# Tuning a minibinder against a thermonuclease family protein

The surface this binder covers is formed by two helices of the target and the loops beside them. One helix mixes hydrophobic and charged side chains, while the other presents an asparagine, acidic residues and exposed backbone near its end. The target is a thermonuclease family protein from an uncultured Ruegeria sp., possibly a single domain of it, and the binder is a 94-residue minibinder.

Target: MKVPYIYRAHVTEIYDADTITVTVDQGFHGSLEELKIRLFGINAPEVRGPERPEGLISRDWLREQILGKDIIMQTFKAGRGKGKYGRWLANIYRSEGDEISLNDEMINLGLAKAADY

Starting binder: QELMLDKFSPAQLRRQMRTLRRLMRRYRRYARRQRLRRALNGPNGDANVPADPDIPPELNEPPENPEAEEAPGQAWLKDLEQRYQMIKEYLQQQ

Predicted starting complex, target first:
């Protein structure tokens, strides 16, 4: 079943455990644009500064789970952002049919914290 | 941070426990390597050590404040240990 804000995406980069880069198949033309994705509702430890050891461990875990693989994204239409591609907000899932996002799993594992709103 | 134990199946929680154990082992290895490196070479001791191709160059920098690096990482490790025990106890109650 397809809904307006759900995309299959290929993960090409993982900068830290709450920021990734993906390509999304944009239909028949086959133009794959890179999109910067901010994982919704979480803050991972920073990969620079005093949190670096924890941040790299969280990032490396996420790399092990999804780097170079296809995922499912539920986006929130965070607008265009700056420049051509901006940063989009998304929940991500390993596969179609998963009910629990990787965002939530990372919170439960202590790899990220819920965002403070 | 509140754990979402009832959102995950027992199989998912057991996978989380395995993940937590692996993360704790990785951090303990990292911390041990840092202490050994400092003991053998001082704060600047990795200047001539070949880069590990699997470790970003930024990780090879010494911590600016050894006390701060250990304090945040030890608190984080304790949090992972607590999560592991909470999941274990939850599964034992099921």

Every structure and binding outcome here comes from computation, with no experimental measurement behind it.

The binder's N-terminal loop runs along target I100, D104 and N108. Its helix 1 crosses target L109, W61 and I57, a long connecting loop passes target R52, and helix 2 reaches target E54 and G110. Each mutant is made from the incumbent, the best design so far, and judged against it.

## L3I

Binder L3, in the N-terminal loop, packs against target N108. Isoleucine keeps its size but moves the branch next to the backbone.

Binding after L3I is predicted to be sharply reduced. The mutant has no reliable docking position, so there are no new contacts to inspect. Perhaps the β-branch restricts the loop's conformation, though one lost packing contact hardly explains so large an effect.

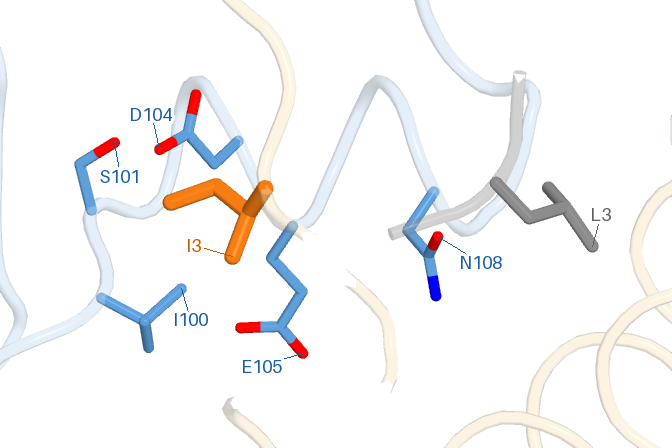
L3I overlaid on the incumbent's pose near target D104, E105 and N108, with the old side chain gray, the new one orange and target residues blue. Dashes in these pictures mark polar contacts in a single prediction; the description keeps to bonds found in a majority of the models.

## Q16E

Binder Q16, on helix 1, hydrogen-bonds to target N108 and packs on N108 and L109. Glutamate has nearly the same shape, with a carboxylate replacing the amide.

Q16E leaves the modelled hold on the target far looser, and no convincing pose emerges. Glutamate cannot donate a hydrogen bond as glutamine can, and it would put negative charge near target E105. Either could account for the loss.

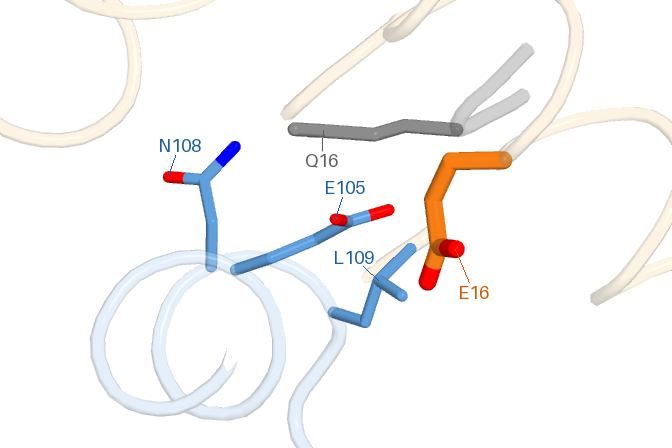
Q16E overlaid on the incumbent's pose beside target E105, N108 and L109.

## K7P

Binder K7, in the N-terminal loop, packs on target I100 and forms a salt bridge with D104.

K7P is predicted to reduce affinity greatly, and the complex no longer settles into a dependable arrangement. Proline removes both the charge and the long aliphatic stem while constraining the backbone. All three may matter, and this mutant cannot separate them.

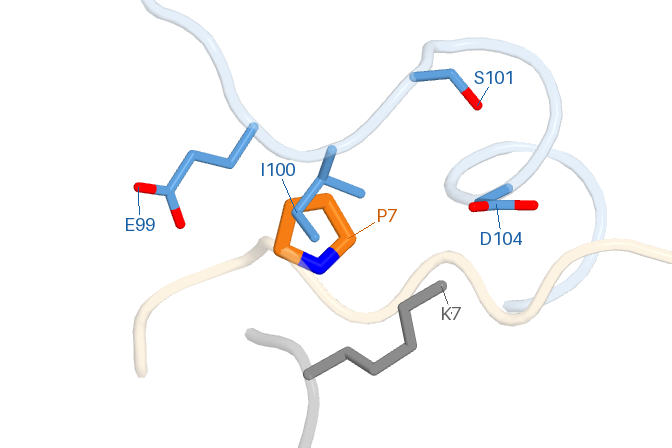
K7P overlaid on the incumbent's pose near target I100 and D104.

## L5G

Binder L5, in the same loop, only grazes target N108.

Computed affinity after L5G stands far below the incumbent's, with the binder's placement left uncertain. So slight a contact does not explain this. Glycine may loosen the loop that positions its neighbor M4, whose backbone hydrogen-bonds to target N108.

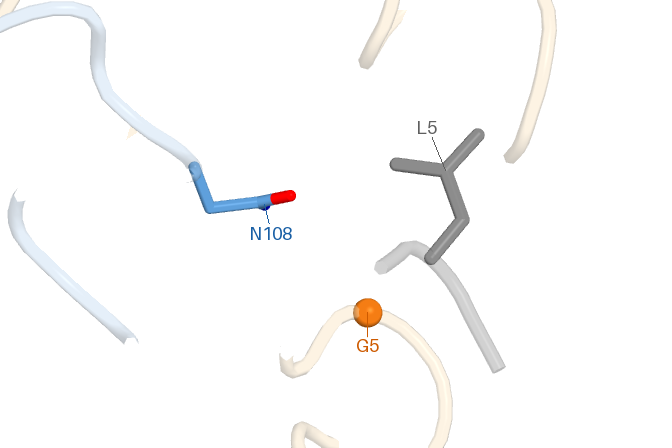
L5G overlaid on the incumbent's pose next to target N108.

## R83S

Binder R83 reaches from helix 2 to hydrogen-bond with the backbone of target I107 and N108, and it packs on L109 and G110.

Predicted binding after R83S falls steeply, and no trustworthy pose is found. Carbonyls at the end of a helix lack their usual partners, which suits a long, positively charged donor such as arginine. Serine is presumably much too short to reach them.

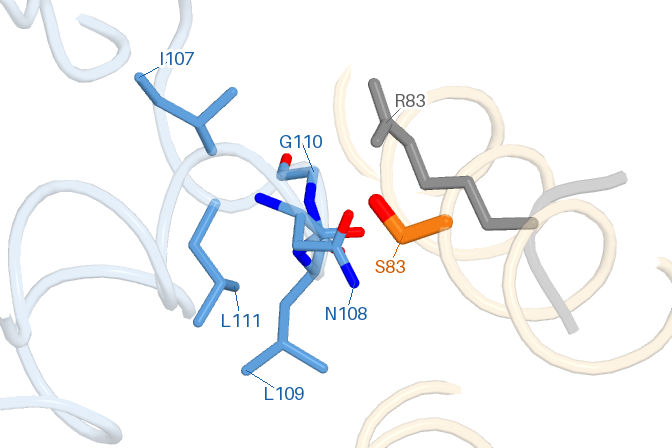
R83S overlaid on the incumbent's pose beside target I107, N108, L109 and G110.

## E58G

Binder E58, in the connecting loop, packs against target R52 and forms a salt bridge with it.

E58G leaves the predicted hold far tighter, and this mutant becomes the incumbent. G58 itself merely brushes target R52 and L56, but nearby binder P56 now packs on target I57 and D60. Removing the long side chain seems to let the loop settle against the target helix, a fit apparently worth more than the exposed salt bridge.

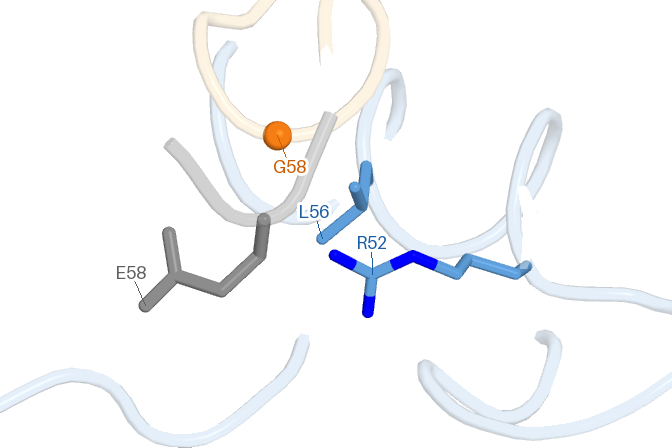
E58G near target R52 and L56, with the previous binder overlaid on the new pose.

## L3I on the E58G background

Binder L3 still packs on target N108, and the isoleucine change is now made with G58 in place.

L3I is again predicted to cut affinity severely, leaving no well-defined pose. The better fit of the connecting loop does not compensate, and the repeat suggests that this position is sensitive to side-chain shape.

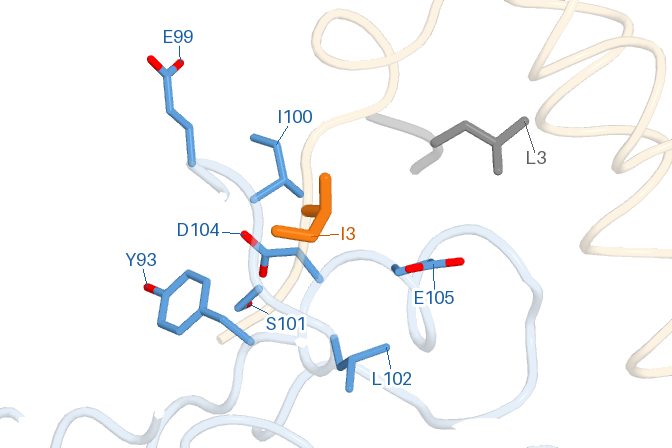
L3I overlaid on the E58G design's pose near target I100, D104 and E105.

## E69A

Binder E69, early in helix 2, makes no steady contact with the target in this incumbent.

Modelled affinity after E69A stands well below the incumbent's. A69 has no lasting contact either, and binder P56 loses its packing on target D60. The contacts say little about why the drop is so large, but the glutamate may help position the adjoining loop.

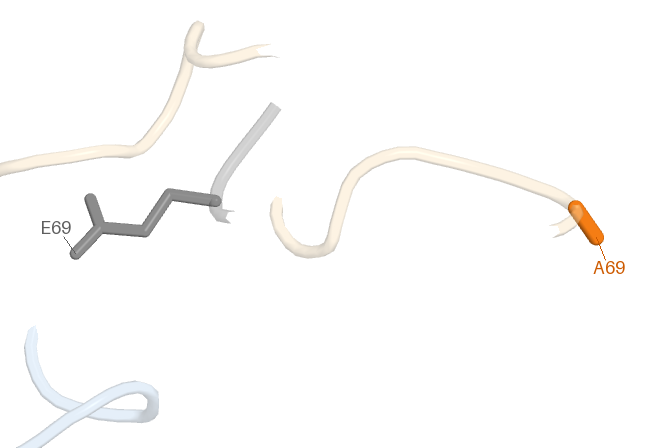
E69A with the previous binder overlaid on the new pose and no target residue close enough to draw.

## E69R

The same glutamate, with no steady target partner, now becomes arginine, reversing the charge.

Binding after E69R is computed to be much weaker. R69 finds no stable partner and the pose shifts. Binder L23 loses target W61, binder R26 its salt bridge to target E64, and binder P56 its packing on target L56. Since neutral and positive replacements both fare badly, the negative charge probably matters, perhaps through longer-range attraction to target R52.

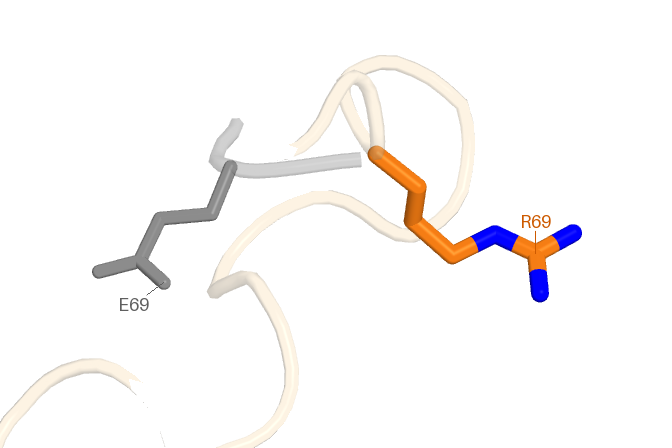
E69R with the previous binder overlaid on the new pose, again with no target residue near enough to show.

## L80Q

Binder L80, on helix 2, lies in marginal contact with target L109 and G110.

L80Q leaves the modelled grip much looser. The binder adopts a different pose, with Q80 packing on target P53, on another part of the site. Leucine may support the hydrophobic packing around binder W76 and R83, a role for which a polar amide is poorly suited.

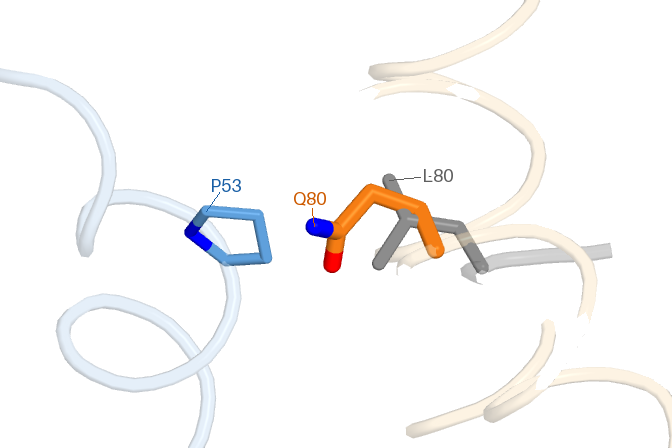
L80Q beside target P53, with the previous binder overlaid on the new pose.

## Q1K

Binder Q1, at the N-terminus, packs on target K113 in the incumbent.

Q1K is predicted to preserve affinity, with no clear gain, so it is not carried forward. K1 makes no steady contact. Elsewhere binder Y27 gains packing on target P53 and binder L23 loses target W61. The terminal contact appears to contribute little.

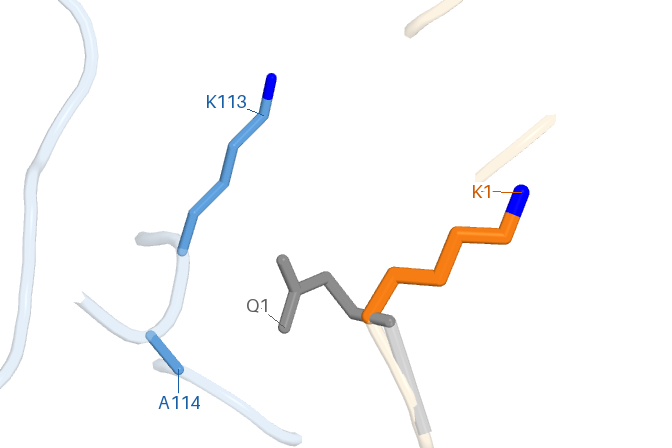
Q1K beside target K113 and A114.

## P72A

Binder P72 sits within helix 2 and has no steady contact with the target.

Predicted affinity after P72A stands above the incumbent's, a plain gain, and E58G/P72A takes over. A72 packs on target P50. Binder Y30 and the backbone of binder E61 gain hydrogen bonds to target R52, while binder Y27 trades target I57 for P53 and binder L23 loses target W61. Alanine restores a backbone NH and favors helix, which may help helix 2 seat against the target's P50 loop.

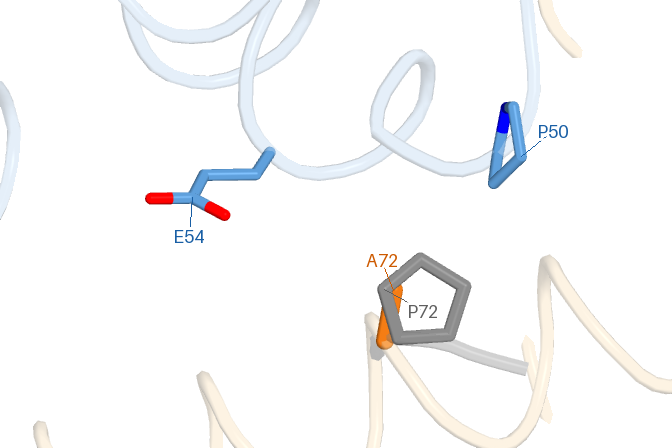
P72A next to target P50 and E54.

## G58A

Binder G58 touches target R52 and L56 only lightly, and alanine adds a methyl group.

Binding after G58A is predicted to be essentially unchanged, so glycine stays. A58 packs on target L56 and makes a backbone hydrogen bond to R52, while binder A72 loses target P50. Because alanine does about as well, the earlier gain probably owes more to removing glutamate than to glycine's special flexibility.

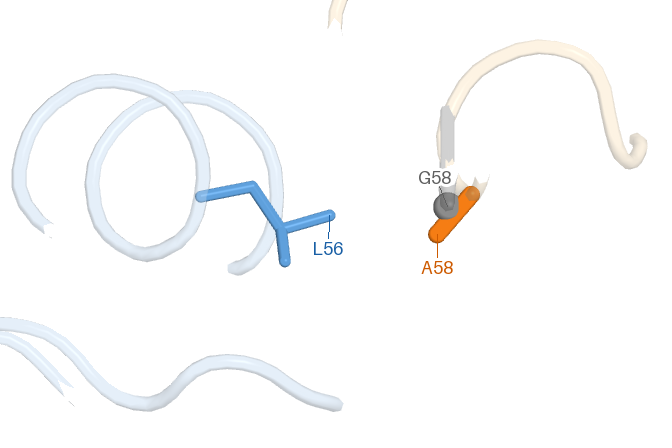
G58A against target L56.

## R22L

Binder R22, on helix 1, forms a salt bridge with target E64.

R22L leaves the computed hold about as it was, and arginine is retained. L22 makes no steady contact. Binder L23 regains target W61, and binder E69, which touches target R52 in this incumbent, loses that packing. The salt bridge looks dispensable, possibly because binder R26 also pairs with target E64.

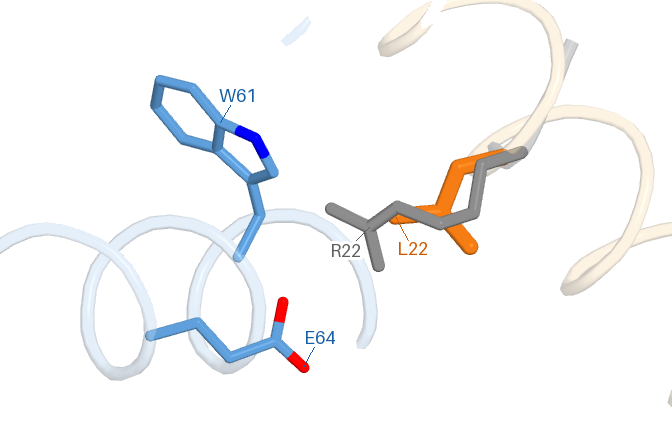
R22L near target W61 and E64.

## P57F

Binder P57, in the connecting loop, just skims target D60.

P57F is expected to keep affinity roughly the same and is not adopted. F57 also only skims target D60. The larger ring apparently finds no additional surface to pack against.

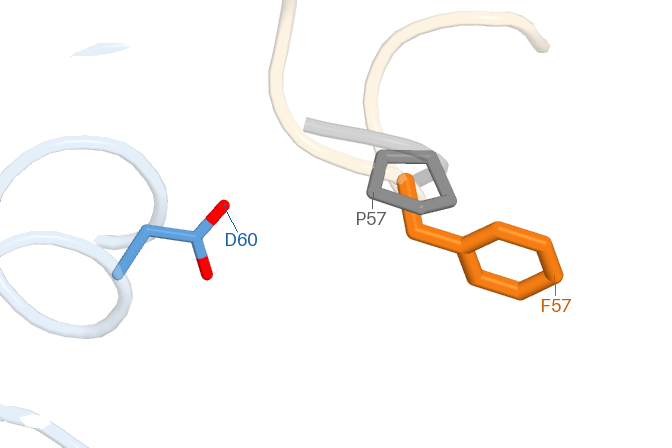
P57F beside target D60.

## M4I

Binder M4 packs on target D104, I107 and N108, and its backbone hydrogen-bonds to N108.

Modelled affinity after M4I stands about level with the incumbent's, so methionine remains. I4 keeps the hydrogen bond and the packing on target D104 but gives up the rest. The backbone interaction may matter more here than the reach of the side chain.

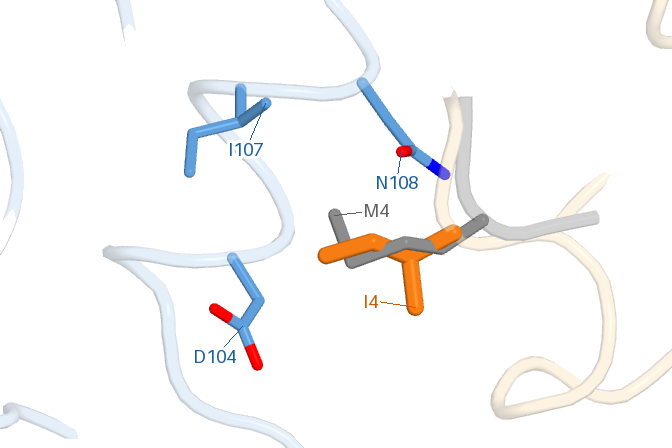
M4I against target D104, I107 and N108.

## The resulting design

The best design overall is E58G/P72A. It is predicted to bind far better than the starting binder, and its interface is modelled with confidence.

Final binder: QELMLDKFSPAQLRRQMRTLRRLMRRYRRYARRQRLRRALNGPNGDANVPADPDIPPGLNEPPENPEAEEAAGQAWLKDLEQRYQMIKEYLQQQ

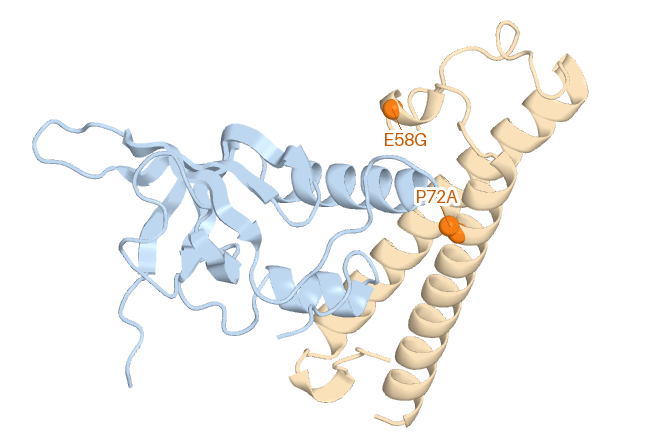
The final complex, with the target pale blue, the binder pale orange and the changed positions, G58 and A72, as orange spheres.

## What this target wants from a binder

Around target D104 to G110, the predictions favor keeping the existing chemistry. That means a neutral amide at binder 16 for target N108, a long cationic donor at binder 83 for the helix-end carbonyls, and lysine at binder 7 for target D104 and I100. Leucine is preferred at binder 3, 5 and 80, despite modest direct contact, while binder 4 accepts methionine or isoleucine. Binder F8, T19, L20, L23, Y27, Y30, P56, L59 and W76 supply much of the remaining packing, although none is changed to test its contribution.

Around target P50 to D60, the predictions favor a close approach, with glycine or alanine at binder 58 and alanine at binder 72. They also favor glutamate at binder 69, which in the final model packs on target P50, R52 and P53 and forms a salt bridge with R52. Binder 1, 22 and 57 tolerate the changes tried.

The computed results argue against proline at binder 7 or 72, glycine at 5, a β-branch at 3, glutamate at 16 or 58, a short side chain at 83, a polar one at 80, and loss of the acid at 69. A visible contact is an imperfect guide here, since the largest predicted gain comes from removing a salt bridge and several large losses come from residues that scarcely touch the target.